# Point mutations in a nanobody against a Streptomyces anti-sigma factor antagonist

The target is an anti-sigma factor antagonist from Streptomyces.

Target sequence: MDTGRRRPGRKREDDVNDPHEGHARADEATPRNTRLSICPLTDRAGVEVAGEICLPTHEAWEQALERVAQRQHGAYYFELSALTFIDMAGATALAMTAQGLHGGQRFVLECPPPALRRLLELFWPDLSVIEVAAS

Starting nanobody, numbered sequentially along the chain: QVQLQESGGGLVQAGGSLRLSCAASGTTLSTINMGWYRQAPGKQREWVAGILDTGRTGYADFVKGRFTISRDNAKNTVFLQMNSLKPEDTAVYYCNRLDLSPDGGGDPWGKGTQVTVSS

Backbone model:
């Protein structure tokens, strides 16, 4: 069988018995890539983002951004302390999504990786709908 | 391997203009993010301007409104148009692949091109 390019980078692999791990069977299979996890926050409107935003995970990231932009009013929180990598395209997608926000929507970034903060400072210095919370 | 060559520097009077060029071989500049950096004597190298593969540009505050970065894909060249030059713009200017890490630059640094602005 072809070898899926899967590198699950979860920190508690031995402790997790989740049914969505990408341990594919034998025939064809496109095992789910678990390099990126996006889960709703429990105490405010937003998501926790964990893992890597890179070419294999761009589609999942962009779909999450589209869902947020369509449905949110007011502040939407991105908790990013477990986001270990974001490439230029992933950071650009967040910035471009924020440019399209409507009617008082805004993004609040908690613990953004330095690369994301730097991209926003350099290329979107006037994008006031994104704010960085005190980290 | 990737080779970047800076040119266009020189001696110019304050208020003058220069256009720097960054020619590349071994890569296609339209598909990568590029930046201009500068280093004055005794100072750390600092980012000046950048252009993303999407065409979006960004500038350091100390050059905003005076410098313009652009790319000519047919010539595989990135430019820095420098207007209203000040003595504090005196430095060696370098181009490199833009990297969001604190150290900047994804390729070995070239020799750069000297810009000297006299008062």
């Amino acid at each position: 069988m072809d070898t899926g390019r899967r590198r699950p980078g979860r920190k508690r692999e031995d402790d997790v018995n989740d049914p969505h791990e990408g341990h594919a069977r034998a025939d064809e299979a496109t095992p789910r890539n678990t390099r990126l996890s996006i889960c709703p926050l429990t105490d405010r409107a937003g998501v926790e983002v964990a893992g890597e935003i890179c070419l294999p995970t761009h589609e999942a990231w962009e779909q999450a951004l589209e869902r947020v932009a369509q449905r949110q009013h007011g502040a939407y929180y991105f908790e990013l302390s477990a986001l270990t990598f974001i490439d230029m395209a992933g950071a650009t997608a967040l910035a471009m999504t924020a440019q399209g926000l409507h009617g008082g929507q805004r993004f609040v970034l908690e613990c953004p990786p330095p690369a994301l903060r730097r991209l926003l400072e350099l290329f979107w210095p006037d994008l006031s709908v994104i704010e960085v919370a005190a980290s | 391997q990737v080779q970047l060559q800076e040119s266009g520097g020189g001696l110019v009077q304050a208020g003058g203009s220069l256009r720097l060029s960054c020619a590349a071989s071994g890569t296609t500049l339209s598909t990568i993010n590029m930046g201009w950096y500068r280093q004055a004597p005794g100072k750390q190298r600092e980012w000046v301007a950048g252009i993303l593969d999407t065409g979006r540009t960004g500038y350091a505050d100390f050059v905003k409104g005076r410098f313009t970065i652009s790319r000519d894909n047919a010539k595989n060249t990135v430019f820095l148009q420098m207007n209203s030059l000040k003595p504090e713009d005196t430095a060696v200017y370098y181009c490199n692949r833009l990297d969001l890490s604190p150290d900047g630059g994804g390729d070995p640094w070239g020799k750069g091109t000297q810009v000297t602005v006299s008062s």

Every structure and outcome below reflects how a prediction model sees the interface, and none comes from a laboratory measurement.

## 1. L100→Y

Predicted affinity falls sharply with L100→Y in CDR3. In the starting nanobody, which is the first working design, the leucine rests against target M88, A115 and L119. With tyrosine, the nanobody has no reliable placement on the target. The longer, rigid ring and its hydroxyl probably fit this nonpolar patch poorly.

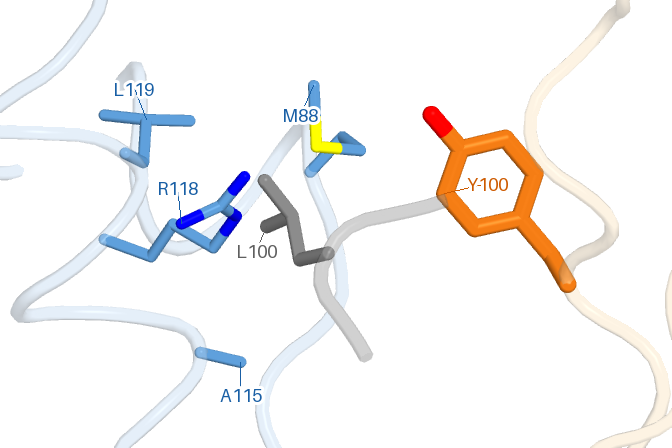
L100→Y laid onto the earlier pose near target M88, A115, R118 and L119, with the old side chain gray, the new one orange and target residues blue. These views use one predicted model apiece and draw its polar contacts as dashes; the description keeps to bonds found in a majority of the models.

## 2. G50→R

The CDR2 variant G50→R ranks far lower than the working design. The glycine only grazes target F123, and arginine leaves the binding mode uncertain. A long, charged side chain may find neither room nor a polar partner beside that aromatic ring.

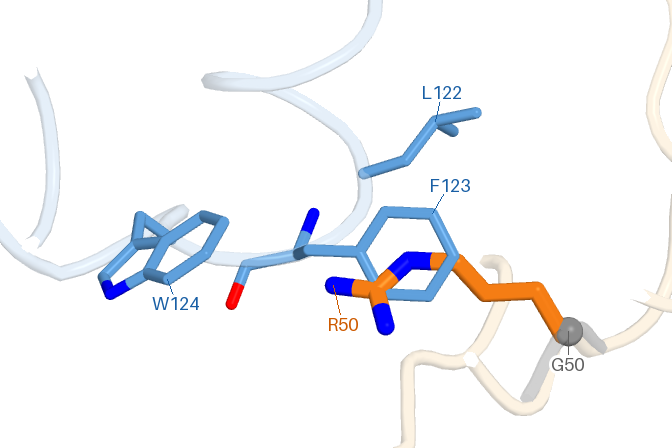
G50→R superimposed on the earlier pose, with target L122, F123 and W124.

## 3. G58→N

G58→N, also in CDR2, is predicted to be highly damaging. G58 makes glancing contact with target L122 and F123, whereas the variant yields no dependable complex. Glycine may allow a close approach or a backbone shape that asparagine disturbs.

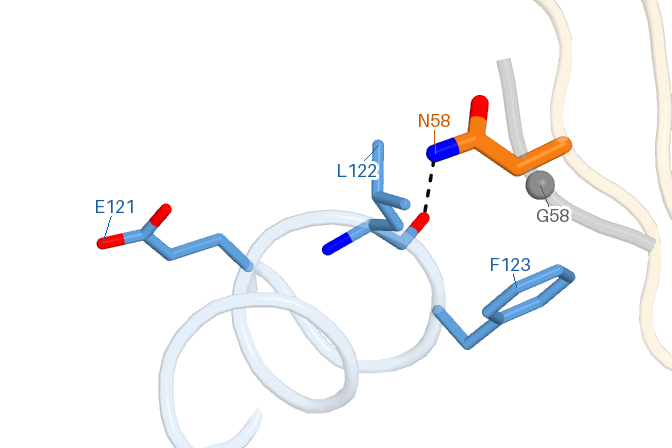
G58→N beside target E121, L122 and F123.

## 4. T54→V

With T54→V in CDR2, the nanobody is expected to be a stronger binder. The threonine has no consistent contact with the target, while valine packs against T92 on a target helix. The mutation exchanges a hydroxyl for a methyl group at nearly the same size, which plausibly suits the nonpolar part of T92. This variant becomes the working design.

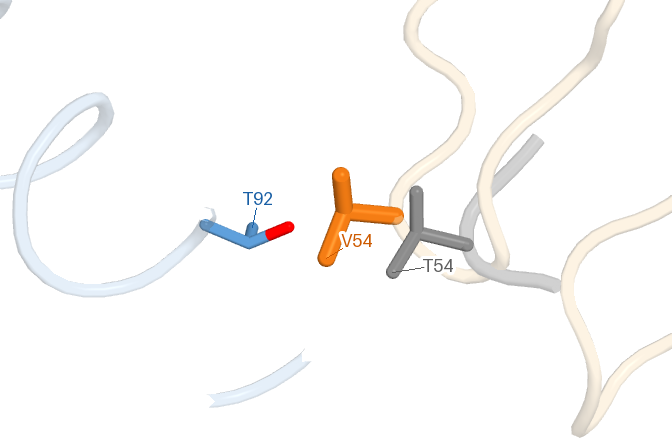
T54→V next to target T92.

## 5. N33→R

N33→R in CDR1 ranks lower than the new working design. Both asparagine and arginine lie against target M88, so the contacts do not explain the decline. Extra bulk and charge beside a hydrophobic residue are a possible cost.

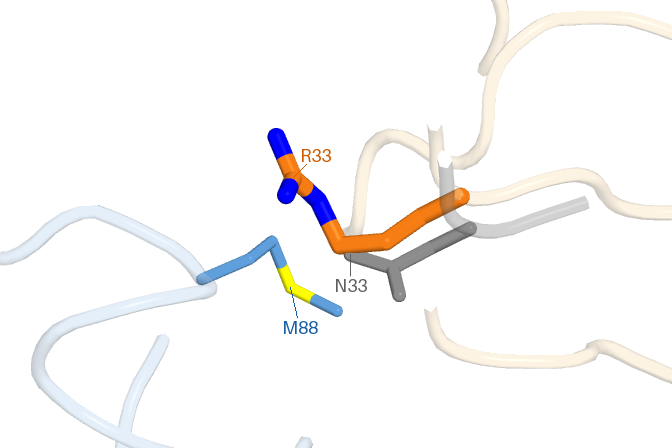
N33→R next to target M88.

## 6. L52→M

The CDR2 mutation L52→M is predicted to destabilize the complex. Leucine sits against target F123 and W124. Methionine keeps both and also reaches target M88, but nanobody V54 loses its contact with target T92. The longer side chain may shift the loop enough to undo what the valine contributes.

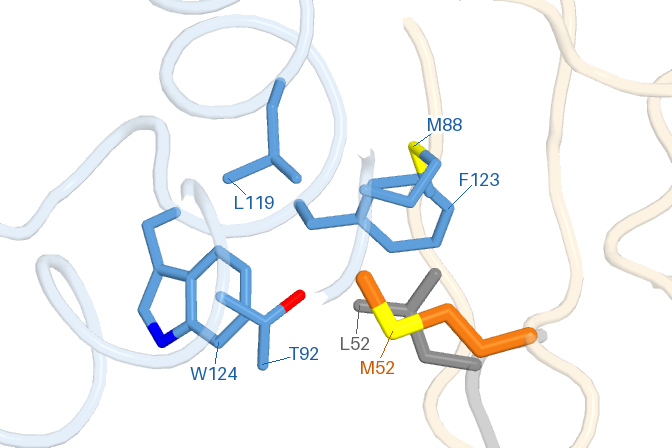
L52→M among target M88, T92, L119, F123 and W124.

## 7. G50→I

G50→I is expected to give a much weaker binder. The light contact between glycine and target F123 gives way to a complex that cannot be modelled with confidence. Since uncharged isoleucine fares as badly as arginine, crowding is a likelier cause than charge alone.

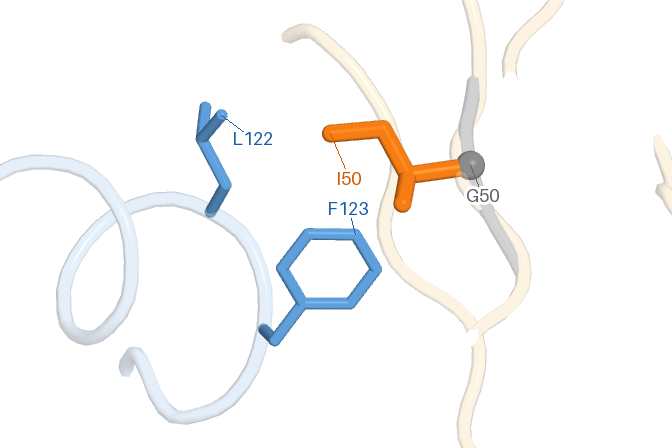
G50→I placed on the earlier pose, near target L122 and F123.

## 8. Y59→S

Y59→S in CDR2 is predicted to be tolerated, with no clear gain, so the working design keeps tyrosine. Either residue only brushes target L122, suggesting that the aromatic ring contributes little to the interface.

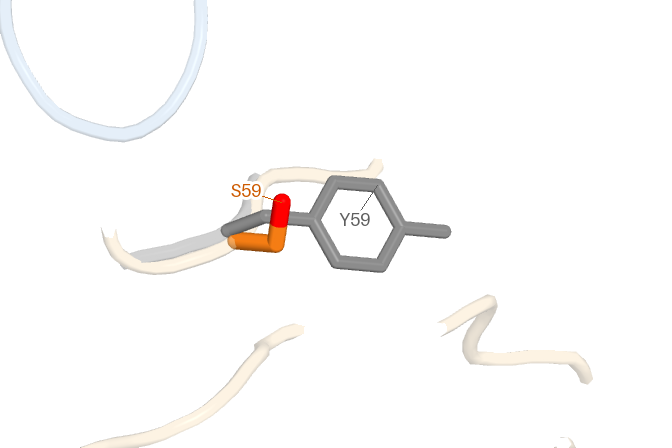
Y59→S with the old binder laid onto the new pose and no target residue close enough to draw.

## 9. L52→E

Predicted affinity drops steeply with L52→E. Where leucine meets the rings of target F123 and W124, glutamate produces no convincing docked arrangement. Burying a carboxylate against these aromatics would probably strip away its water without supplying a compensating charge.

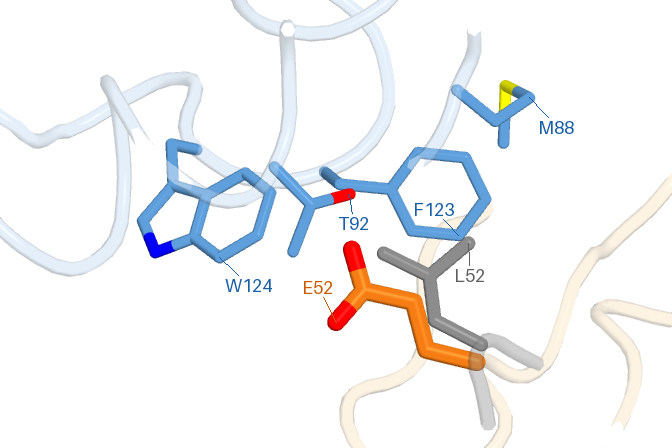
L52→E overlaid on the earlier pose, with target M88, T92, F123 and W124.

## 10. G50→N

The G50→N variant ranks far below the working design. Glycine lies at the edge of contact with target F123, and asparagine again leaves the nanobody's position unresolved. Charged, nonpolar and neutral polar replacements now share this outcome, which points to a need for glycine's small size or backbone freedom.

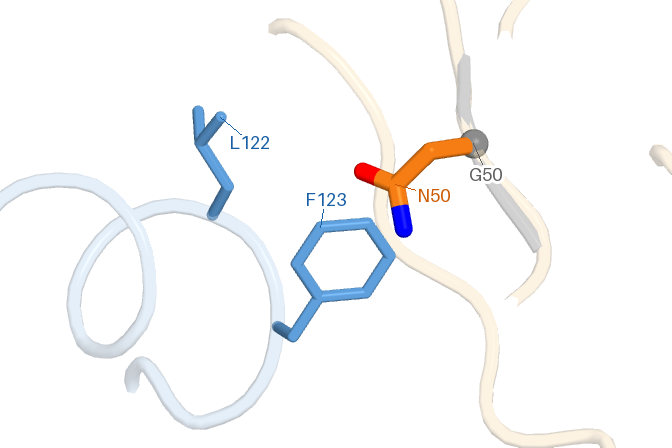
G50→N set onto the earlier pose beside target L122 and F123.

## 11. L52→A

L52→A is predicted to destabilize the complex severely. No reliable binding mode remains, and alanine is probably too short to replace the leucine's packing with target F123 and W124. Together with the methionine and glutamate variants, this suggests that position 52 needs both hydrophobic bulk and a suitable shape.

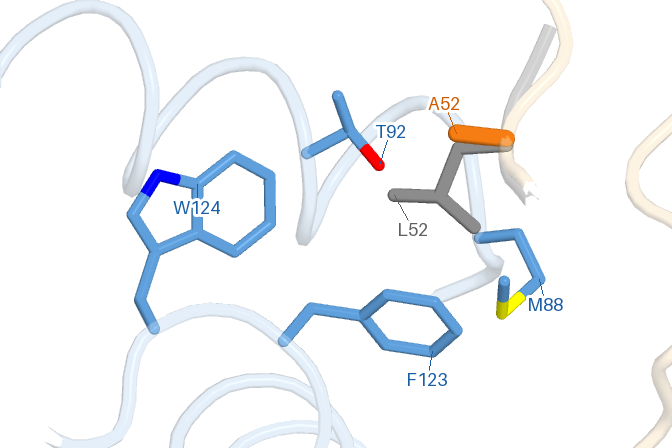
L52→A superimposed on the earlier pose among target M88, T92, F123 and W124.

## 12. G58→R

With G58→R, a far weaker binder is expected. The glycine skims target L122 and F123, but the arginine variant cannot be placed with any certainty. As with asparagine, the added side chain may obstruct the approach to the target helix or strain the nanobody backbone.

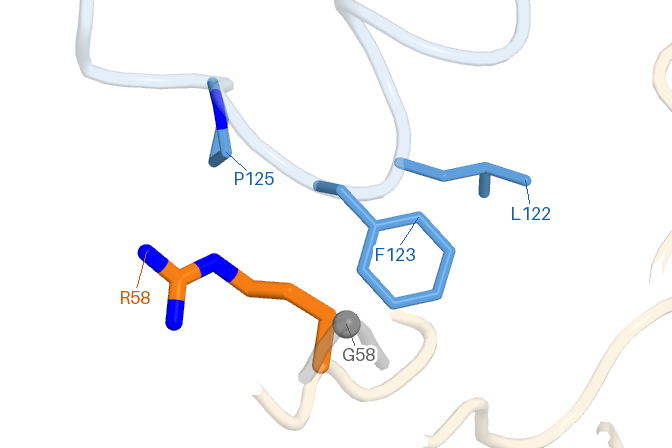
G58→R near target L122, F123 and P125.

## 13. Y59→E

Predicted affinity is essentially unchanged by Y59→E, and the mutation is not kept. Glutamate, like tyrosine, makes only marginal contact with target L122. Tolerance of both a small polar residue and an acidic one fits a position on the periphery of the interface.

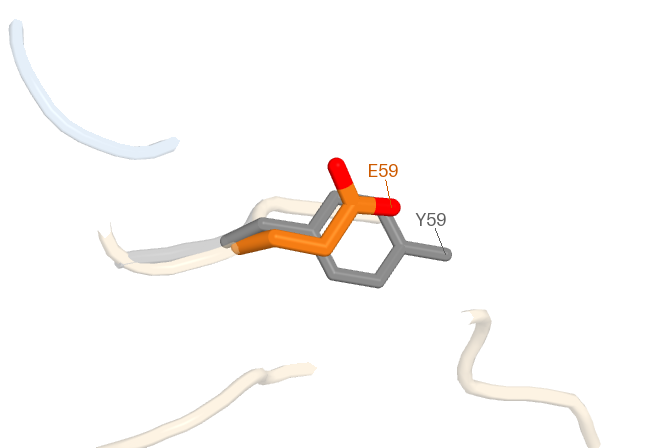
Y59→E with the old binder overlaid on the new pose, where no target residue is near enough to show.

## 14. R56→S

R56→S in CDR2 is predicted to be very damaging. Arginine forms a hydrogen bond to the backbone of target F123 and lies against both F123 and W124. Serine retains only the W124 contact. It appears too short for arginine's two roles, offering a long surface for packing and delivering a hydrogen bond donor to the target backbone.

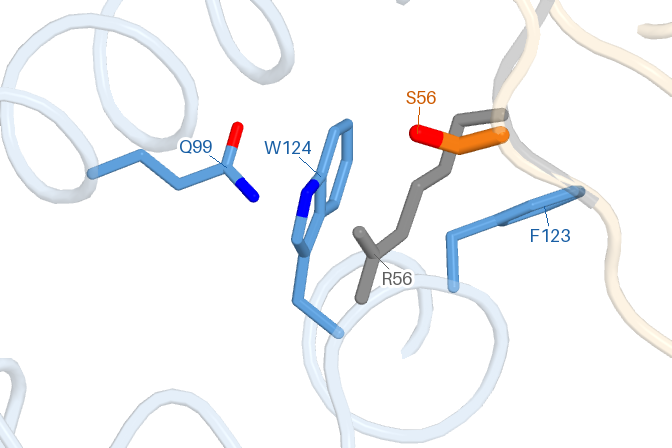
R56→S with target Q99, F123 and W124.

## 15. N33→T

N33→T ranks about level with the working design, which retains asparagine. Threonine preserves the contact with target M88, and nanobody L100 gains one with target R118, to no evident benefit. Position 33 seems to accept a compact, neutral residue more readily than arginine.

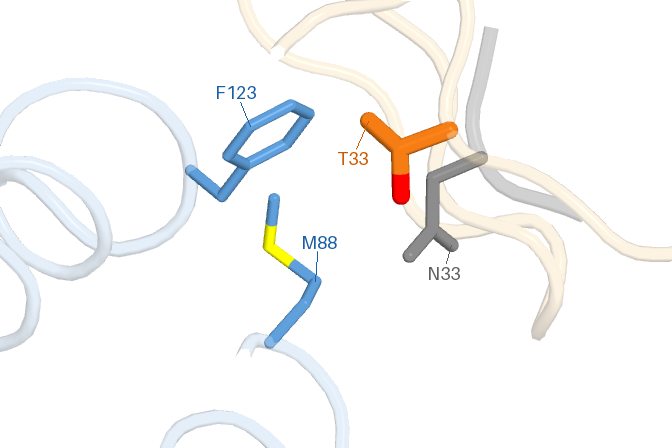
N33→T near target M88 and F123.

## 16. P102→F

Predicted affinity rises sharply with P102→F in CDR3. Proline has no persistent target contact, whereas phenylalanine packs against R118, L122 and F123 along a target helix. The ring plausibly covers a nonpolar surface formed by the leucine, the phenylalanine and the aliphatic stem of the arginine.

Elsewhere, nanobody L52 gains contact with target M88, and nanobody L100 with target I86 and D87, while nanobody N33 loses its contact with M88. The benefit may therefore include some resettling of the interface. The mutation joins the working design.

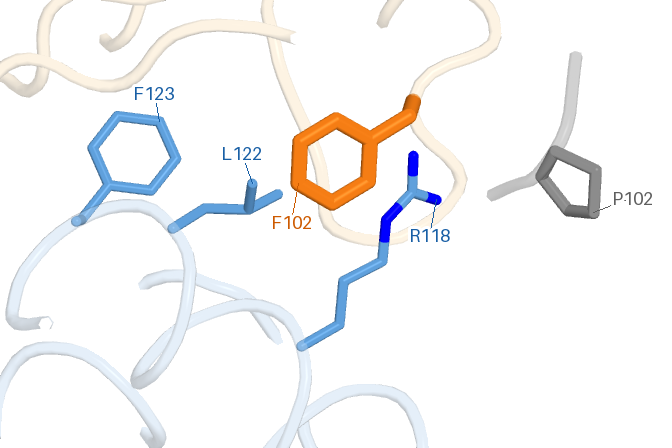
P102→F with the old binder laid onto the new pose, beside target R118, L122 and F123.

## Final design and preferences of the target

The best design overall carries T54→V/P102→F. It ranks far higher than the starting nanobody, and its interface is predicted with confidence.

Final sequence: QVQLQESGGGLVQAGGSLRLSCAASGTTLSTINMGWYRQAPGKQREWVAGILDVGRTGYADFVKGRFTISRDNAKNTVFLQMNSLKPEDTAVYYCNRLDLSFDGGGDPWGKGTQVTVSS

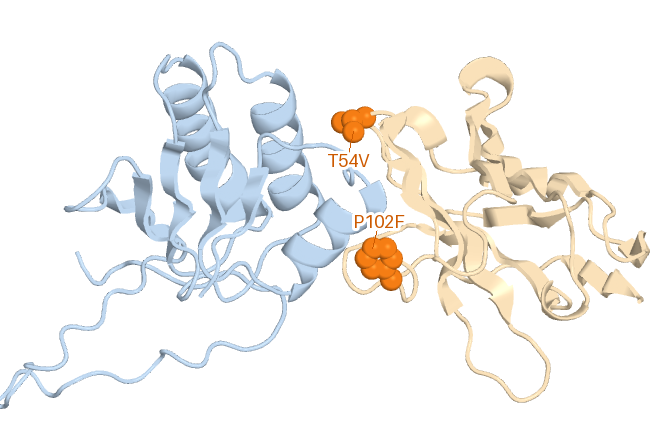
The whole final complex, with the target pale blue, the nanobody pale orange and the side chains from T54→V/P102→F as orange spheres.

The predictions favor a binder that covers the target's largely helical, hydrophobic surface around M88, L119, L122, F123 and the adjoining loop residue W124. In CDR3, this means leucine at 98 against target M88 and F123, leucine at 100 against target I86, D87, M88, A115 and L119, and a large nonpolar ring at 102 against target R118, L122 and F123. Framework W47 also meets target L122 and F123, although its role, like that of L98, is inferred from contacts alone.

In CDR2, the predictions favor leucine at 52 against target M88, F123 and W124, and a small nonpolar residue at 54 against target T92 and M96. Arginine at 56 supplies the polar anchor, with a hydrogen bond to the target F123 backbone and, in the final model, a salt bridge to target D126.

Nanobody positions 50 and 58 are best left as glycine, since every replacement tried is predicted to be highly damaging. The models also disfavor tyrosine at 100, a shorter, longer or charged residue at 52, shortening R56, and arginine at 33. They leave some freedom at 59, which tolerates serine and glutamate, and at 33, which tolerates threonine.